The binder covers a largely nonpolar patch of helices and loops on the Fe-S subunit of an oxidoreductase, where methionine, proline and tyrosine side chains lie beside exposed backbone. It is a nanobody of 115 residues, with three binding loops (CDR1 to CDR3) on a supporting framework.

Target sequence: MKQYGFYIDSSKCTGCKTCQLSCKDNKDLDVGVNFRRIYEYAGGDWLKEGEIYRQSVYSYYLSIACNHCDEPACTKVCPSGAMHKREDGFVVVDEEVCIGCKYCTMACPYGAPQYNEEKGHMTKCDGCYERVGQGLEPICVGSCPLRALEFGPIAELREKYGTNADVAPLPSSLITKPNIVIKPNRNARPTDDQTGHLANPKEV

Starting nanobody: QLQLVESGGGLVQAGGSMRLSCAASRNSEIIIMGWHRQAPGKQRELVAKITGTFIQYADSVKGRFTISRDNTKNTVYLQMNSLKVEDTAVYYCAAIDLPDLRLYWGQGTQVTVSS

Folding the sequences together gives this model.
């Protein structure tokens, strides 16, 4: 049991951002820096059929932070070694080693690394490894009022919930092998869907 | 191994528009592509990137710049509208080669916005 991960239930998530705000408060994040973020995907149309309007409009939400990947691109591109995967599997930034080049921002398909303008280095979700080491769950998981997030050994989560990690607007899980499992919303579209759109690009 | 060939750039008046293009030497892999820029005396910064249908912009360009990708030609575009003097920089195409997960850079193209 070496690798932890997250279960994300898009069928329950309402986009309330409690997980995002709890993480921001717990980590004392600066304005504009968010680790866990809510992605809203939307699509569909209003269709007129005779005298009746039909709607196929939909939206659904995904709560996403760093996915602590098996093949983390952020680590691979880091010139100083500040971005690294711990023995317990969490991907973290050594902020004293980071030179602030921001290459990891380009490389992460999920946009997880954030630049701290005040301190001049990168920062990122660390999986709440200190809390996990004390037998607590990550703050984002514990704060979700709908229980749409779950944390545990990724092998156990996959046995319980399956292996799906490919829901729009997320990029392909084949790129970095993220340690997440997603229960899709009933309207979920596959990765690379061209029919919908990210509805909240300024918030993520 | 992965080569990025940029085109576009040049001189434009404030409020104007310009389109940059960048073609990659490979065409069948999953590639993260994007644009960075470096203004004089500043560090290189991300402008926009595209991964499949996922798009990310720097706050300073949201609403003015649009990134798009032609997967059949393995080419990424940056449409820059409502240009400001502050957008003056060398613009670099960047890509991540999926097999190696290495960061590759183009040669850069100068964009100069005059007032």
């Amino acid at each position: 049991m070496k690798q932890y991960g997250f279960y994300i239930d898009s069928s329950k998530c309402t986009g309330c951002k409690t997980c995002q705000l709890s993480c921001k408060d717990n980590k004392d994040l600066d304005v504009g820096v968010n680790f866990r973020r809510i992605y809203e995907y939307a699509g569909g149309d209003w269709l007129k059929e005779g005298e009746i309007y039909r709607q196929s409009v939909y939206s659904y939400y995904l709560s996403i932070a760093c996915n602590h990947c098996d093949e983390p691109a952020c680590t691979k591109v880091c010139p100083s070694g500040a971005m690294h995967k711990r023995e317990d599997g969490f991907v973290v930034v050594d902020e004293e080693v980071c030179i602030g080049c921001k290459y990891c921002t380009m490389a992460c398909p999920y946009g997880a690394p954030q630049y701290n303008e005040e301190k001049g280095h990168m920062t990122k979700c660390d999986g709440c490894y200190e809390r996990v080491g004390q037998g607590l769950e990550p703050i984002c998981v514990g704060s979700c009022p709908l229980r749409a997030l779950e944390f545990g050994p990724i092998a156990e989560l996959r046995e319980k919930y399956g292996t799906n990690a490919d829901v729009a607007p997320l990029p392909s899980s084949l790129i970095t092998k993220p340690n997440i499992v997603i229960k899709p919303n009933r309207n979920a579209r596959p990765t690379d869907d061209q029919t919908g759109h990210l509805a909240n690009p300024k918030e993520v | 191994q992965l080569q990025l060939v940029e085109s576009g750039g040049g001189l434009v008046q404030a409020g104007g528009s310009m389109r940059l293009s960048c073609a990659a030497s490979r065409n069948s892999e999953i590639i993260i592509m994007g644009w960075h820029r470096q203004a004089p005396g500043k560090q290189r910064e991300l402008v926009a990137k595209i991964t499949g249908t996922f798009i990310q912009y720097a706050d300073s360009v949201k609403g003015r710049f649009t990134i798009s990708r032609d997967n059949t030609k393995n080419t990424v575009y940056l449409q820059m509208n409502s240009l400001k003097v502050e957008d003056t920089a060398v613009y670099y195409c960047a890509a991540i080669d999926l097999p190696d997960l290495r960061l590759y850079w183009g040669q850069g193209t100068q964009v100069t916005v005059s007032s």

All structures here are predicted, and the binding outcomes are computed from them rather than measured. Numbering runs sequentially along each chain, not by an antibody scheme. Each design is made from and compared with the parent, the best design so far.

## Ile32→Val

The binder's Ile32, in CDR1, rests against target Met106 and Pro109. What happens when Ile32→Val shortens it by one carbon?

Predicted binding is reduced, and the parent stays. The variant cannot be placed reliably on the target, which suggests that the missing methyl group matters to the fit.

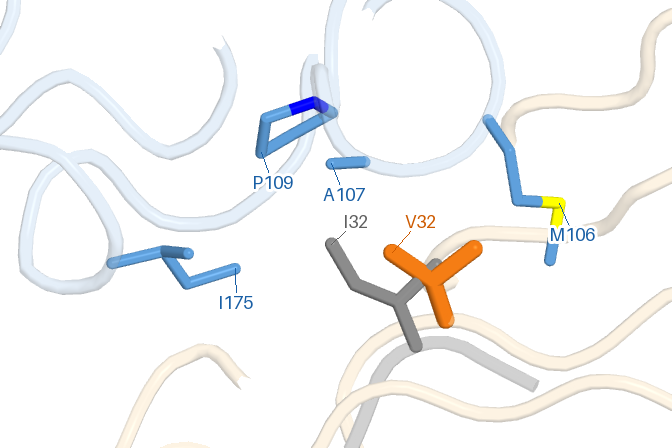
Ile32→Val, with the old side chain in gray, the new one in orange, and target Met106, Ala107, Pro109 and Ile175 in blue. In every panel, a dashed line is a polar contact in that particular model; the text goes by what most predictions agree on, which may be fewer bonds.

## Thr51→Val

In CDR2, binder Thr51 lies against target Pro171. How does Thr51→Val, trading a hydroxyl for a methyl, fare?

It brings a predicted gain and is carried forward. Val51 keeps the contact with Pro171, and a fully nonpolar side chain of similar shape probably suits the proline ring better.

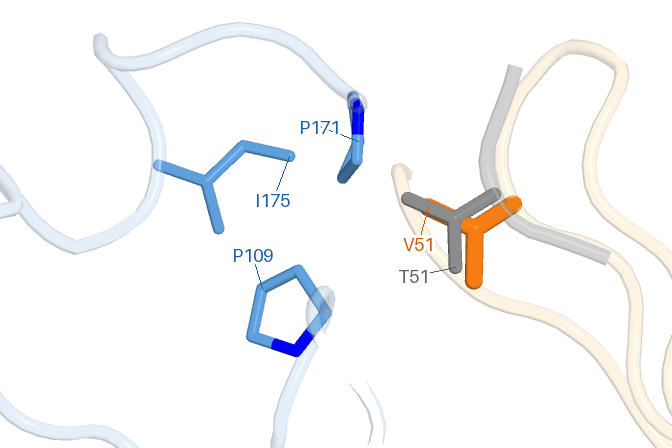
Thr51→Val beside target Pro109, Pro171 and Ile175.

## Lys49→Leu and Ile96→Leu

Binder Lys49, in CDR2, hydrogen-bonds to the backbone of target Thr105, Met106 and Cys108 and leans on Met106. Ile96, in CDR3, contacts target Met106 and Ala107. What follows from Lys49→Leu with Ile96→Leu?

The predicted loss is large, and neither is kept. No dependable binding arrangement emerges. Leucine cannot make lysine's hydrogen bonds, a likely cause, although this design does not separate the replacements.

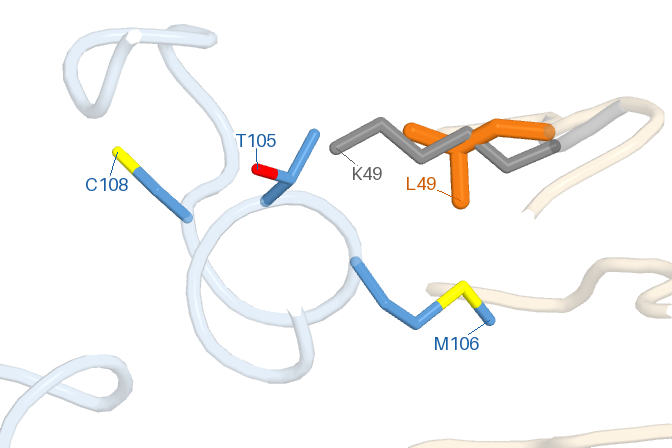
Lys49→Leu, overlaid on the parent's pose, with target Thr105, Met106 and Cys108.

## Ile32→Tyr

In this parent, binder Ile32 sits against target Met106. What does Ile32→Tyr do by introducing a ring with a hydroxyl?

Predicted binding is sharply reduced, so isoleucine stays. The modelled complex is uncertain, but the ring may be too bulky for this spot.

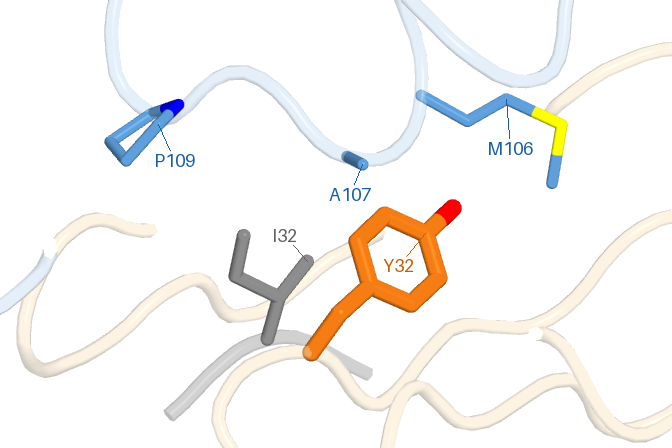
Ile32→Tyr near target Met106, Ala107 and Pro109.

## Lys49→Phe

Binder Lys49 both touches target Met106 and bonds to the backbone around it. How does the aromatic replacement Lys49→Phe compare?

It gives a large predicted loss and is dropped. The nanobody has no well-defined placement. A ring can pair well with methionine, but here that apparently cannot make up for the lost hydrogen bonds.

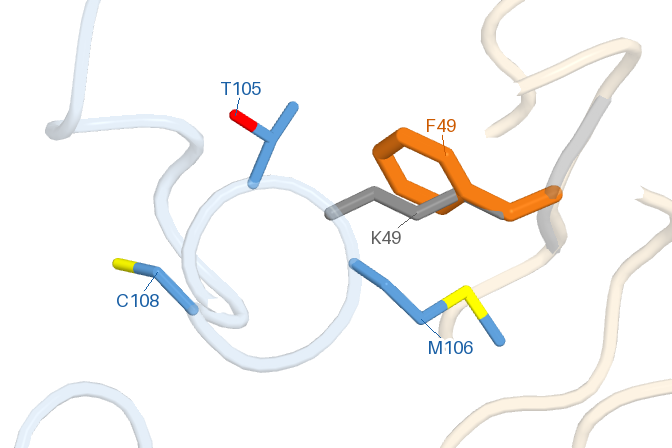
Lys49→Phe, overlaid on the parent's pose, with target Thr105, Met106 and Cys108.

## Ile32→Lys

Binder Ile32 offers target Met106 a compact hydrocarbon surface. What if Ile32→Lys makes it long, flexible and charged?

A large predicted loss leaves the parent in place. No trustworthy contacts can be read, though a charge among nonpolar neighbours is plausibly costly.

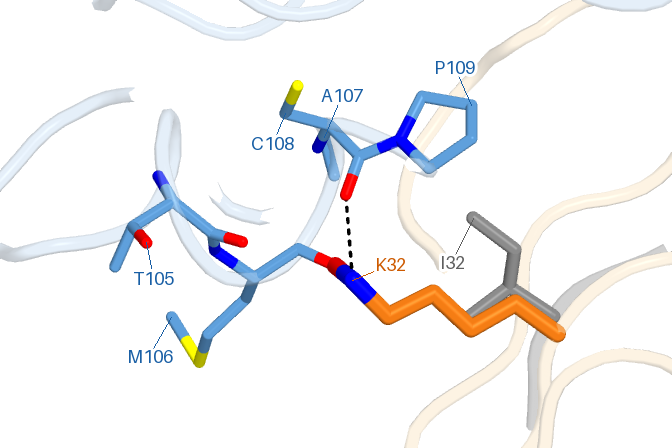
Ile32→Lys with target Thr105 through Pro109.

## Lys49→Arg

Binder Lys49 donates hydrogen bonds to the target backbone at Thr105, Met106 and Cys108. What comes of Lys49→Arg, which retains the positive charge?

Predicted binding is greatly reduced, and lysine remains. The variant finds no convincing position. Charge alone seems insufficient: arginine's broad, flat end may not fit where lysine's small amino group does.

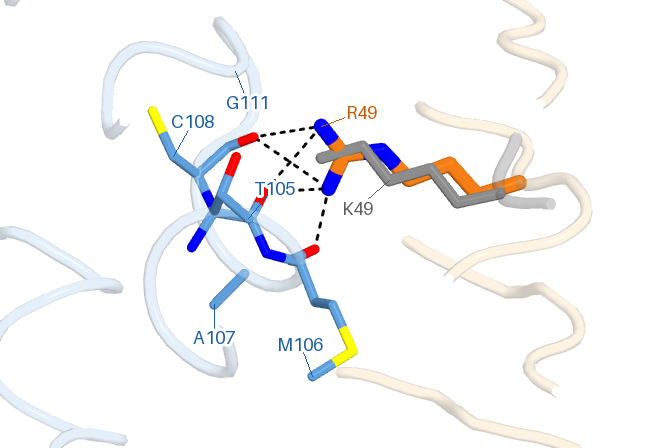
Lys49→Arg with target Thr105 through Cys108 and Gly111.

## Ile32→Phe

What is the effect of Ile32→Phe, which puts a wholly nonpolar ring where the binder's isoleucine meets target Met106?

The result is a large predicted loss, and it is discarded. The binding geometry is unresolved. Since phenylalanine and tyrosine both lose, bulk or shape is a likelier problem than tyrosine's hydroxyl.

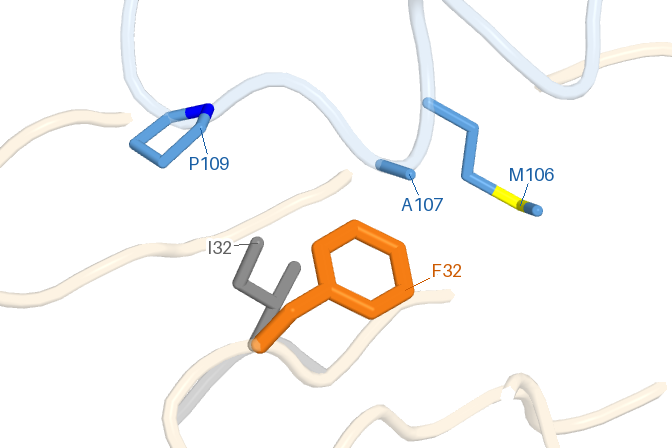
Ile32→Phe beside target Met106, Ala107 and Pro109.

## Ile32→Leu

Ile32→Leu preserves the size of the binder side chain touching target Met106 but moves its branch point. How does the design respond?

Predicted binding is much reduced, so Ile32 is retained. No reliable complex is modelled. Together with the other replacements here, this points to a need for isoleucine's particular shape.

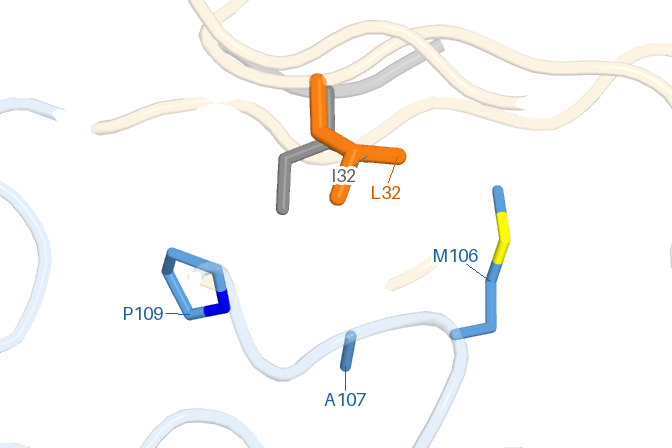
Ile32→Leu near target Met106, Ala107 and Pro109.

## Phe54→Tyr and Leu101→Asp

Binder Phe54, in CDR2, grazes target Tyr39, while Leu101, in CDR3, lies against target Ala73 and Lys76. What happens when Phe54→Tyr and Leu101→Asp make both more polar?

The pair produces a large predicted loss and is set aside. Its contacts are uncertain. Aspartate could in principle pair with Lys76, but losing leucine's nonpolar contact may cost more, and the tyrosine may also contribute.

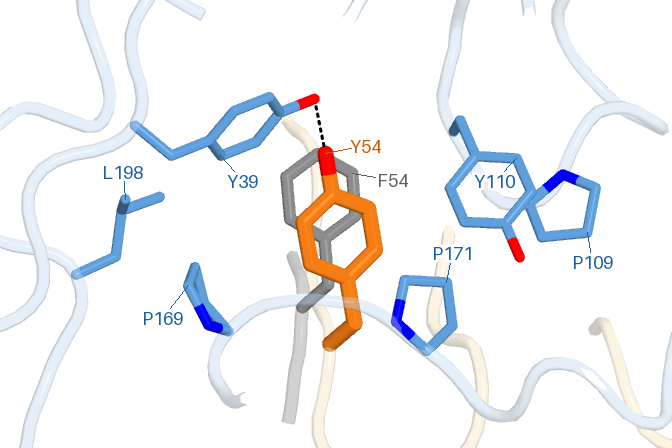
Phe54→Tyr among target Tyr39, Pro109, Tyr110, Pro169, Pro171 and Leu198.

## Ile31→Pro

Binder Ile31, in CDR1, contacts target Ile175. What does Ile31→Pro achieve by restricting the backbone?

Predicted binding is greatly improved, and this design becomes the parent. Pro31 still meets Ile175, while neighbouring Ile32 eases away from target Met106. The contacts do not explain the gain; proline may hold the loop in a favourable shape.

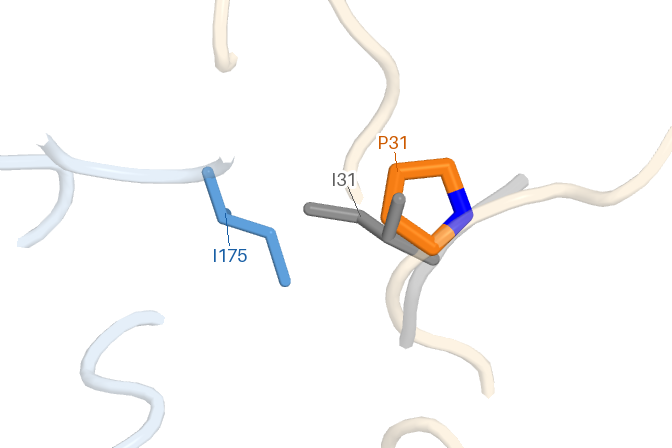
Ile31→Pro beside target Ile175.

## Val51→Leu

Binder Val51 rests on target Pro171. How does the longer side chain of Val51→Leu fare?

It causes a large predicted loss, so valine stays. Leu51 reaches target Pro109 and Ile175 as well as Pro171. Elsewhere, binder Leu101 gains contact with target Ile175, and binder Thr53 loses target Asp192. The added bulk probably shifts the nanobody, a reminder that more contacts need not mean a better fit.

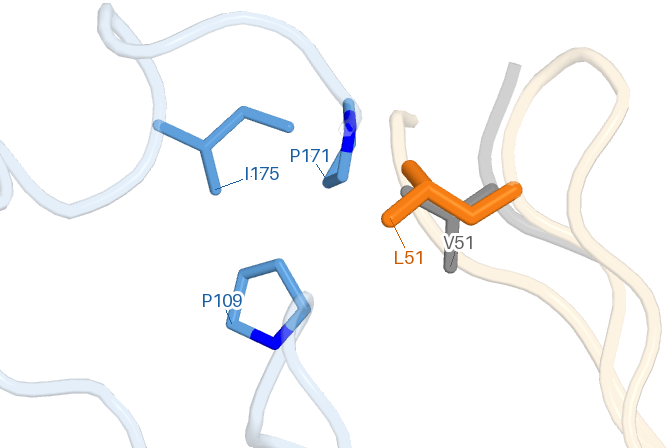
Val51→Leu with target Pro109, Pro171 and Ile175.

## Ile32→His and Thr53→His

Binder Ile32 now only brushes target Met106, Ala107, Pro109 and Ile175, while Thr53, in CDR2, meets target Asp192. What results from Ile32→His with Thr53→His?

Predicted binding is steeply reduced, and both are dropped. The nanobody's position is unclear. Either ring could be responsible, by disturbing the sensitive position 32 or by crowding Asp192.

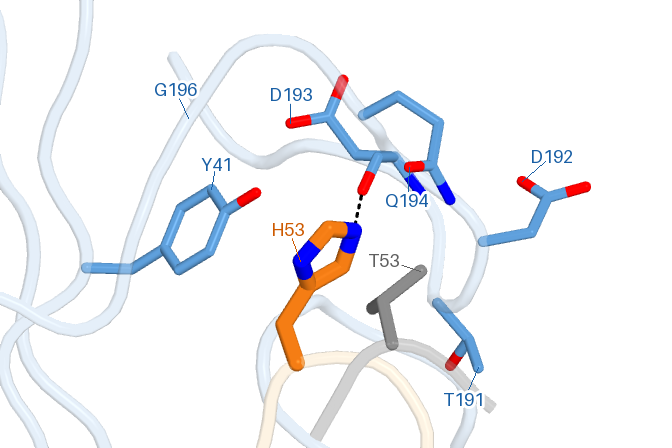
Thr53→His with target Tyr41, Thr191 through Gln194, and Gly196.

## Ile32→Leu and Phe54→Tyr

Binder Ile32 lightly touches the target around Met106, and binder Phe54 now lies against target Leu198. How do Ile32→Leu and Phe54→Tyr behave together alongside Pro31?

They give a predicted loss, and the parent stands. Leu32 settles against Met106, Tyr54 only skims target Tyr39, Pro109, Pro169 and Leu198, and binder Leu101 picks up target Ile175. Looser contact with Leu198 may contribute, but neither replacement is isolated.

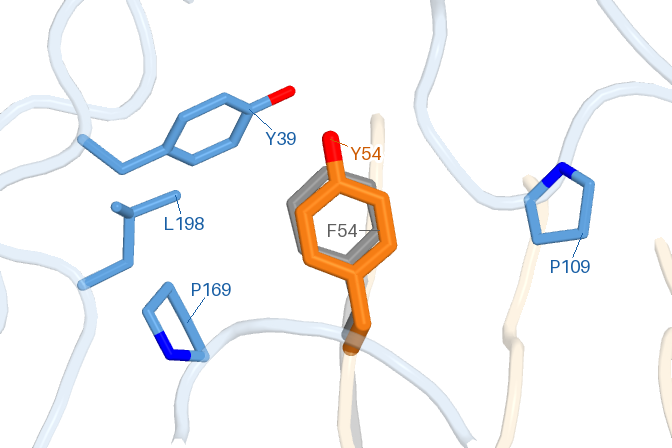
Phe54→Tyr near target Tyr39, Pro109, Pro169 and Leu198.

## Leu103→Phe

In CDR3, binder Leu103 contacts Val77 and Tyr103 on the target's helices. What does enlarging it with Leu103→Phe do?

Predicted binding is reduced, and leucine is kept. Phe103 retains both partners and adds target Met106, so the contacts alone do not account for the loss. The rigid ring may fit less comfortably.

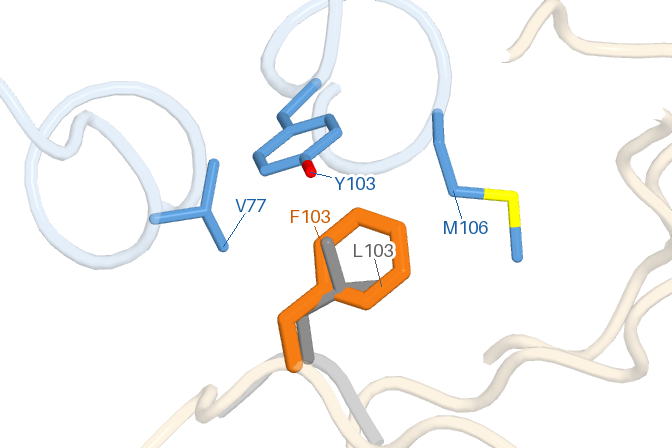
Leu103→Phe with target Val77, Tyr103 and Met106.

## Glu29→Asp and Ile96→Leu

Binder Glu29, in CDR1, has no persistent target partner, whereas binder Ile96 touches target Met106 and Ala107. What comes of Glu29→Asp with Ile96→Leu?

The pair yields a predicted gain, and both are kept. Asp29 still lacks a steady contact, and Leu96 retains the same partners. Binder Phe54 gains target Pro171, while binder Leu98 loses target Ile175. A subtle resettling of the loops may be the cause, though neither replacement can be credited alone. The result also suggests that Lys49→Leu drives the loss when paired with Ile96→Leu.

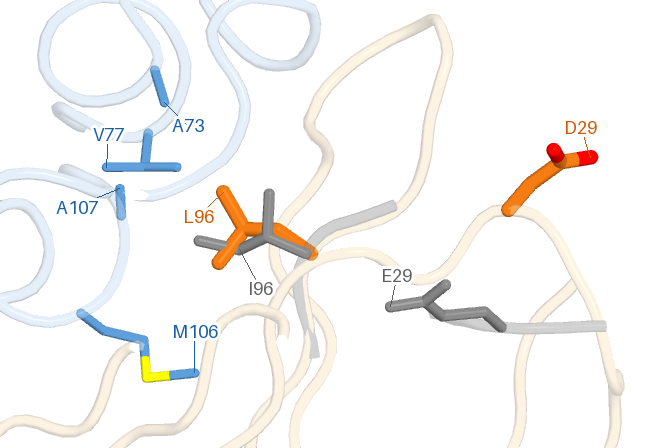
Ile96→Leu and Glu29→Asp, with target Ala73, Val77, Met106 and Ala107.

## The resulting nanobody

The best design overall carries Glu29→Asp, Ile31→Pro, Thr51→Val and Ile96→Leu. Its predicted binding is greatly improved over the start, and its interface is modelled with confidence.

Final sequence: QLQLVESGGGLVQAGGSMRLSCAASRNSDIPIMGWHRQAPGKQRELVAKIVGTFIQYADSVKGRFTISRDNTKNTVYLQMNSLKVEDTAVYYCAALDLPDLRLYWGQGTQVTVSS

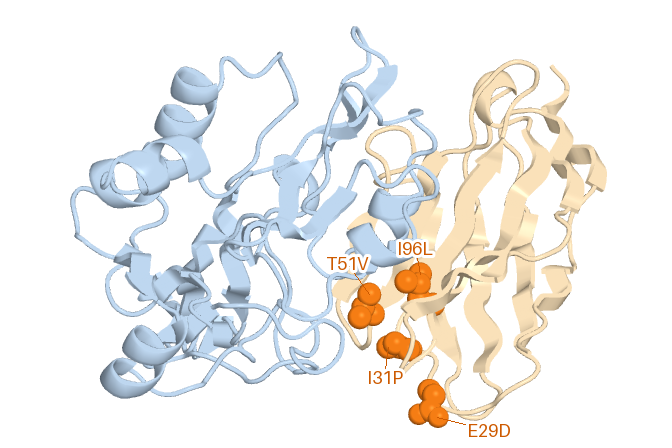
The whole final complex, with the target in pale blue, the binder in pale orange and the side chains that differ from the start as orange spheres.

## What the predictions favour

The predictions favour a binder that surrounds target Met106, here with His36, Leu46, Lys49, Ala94 and Leu96. Binder position 49 calls for lysine, which hydrogen-bonds to the backbone of target Thr105 and Cys108 in the final model.

Around this centre, compact nonpolar side chains do best: Pro31 against target Ile175, Val51 against target Pro171, Leu103 against target Val77 and Tyr103, and isoleucine at binder position 32.

Other contacts are untested individually. Binder Phe54 meets target Tyr39 and Pro171, Leu101 meets target Ala73 and Lys76, and Trp105 meets target Tyr103. Binder Thr53 hydrogen-bonds to target Asp192, and binder Lys62 to the backbone of target Pro201.

The predictions argue against replacing binder Lys49 or Ile32, even with close relatives, and against extra bulk at binder positions 51 and 103. They also disfavour making positions 54 and 101 more polar together. On this surface, exact shape appears to matter more than additional contact.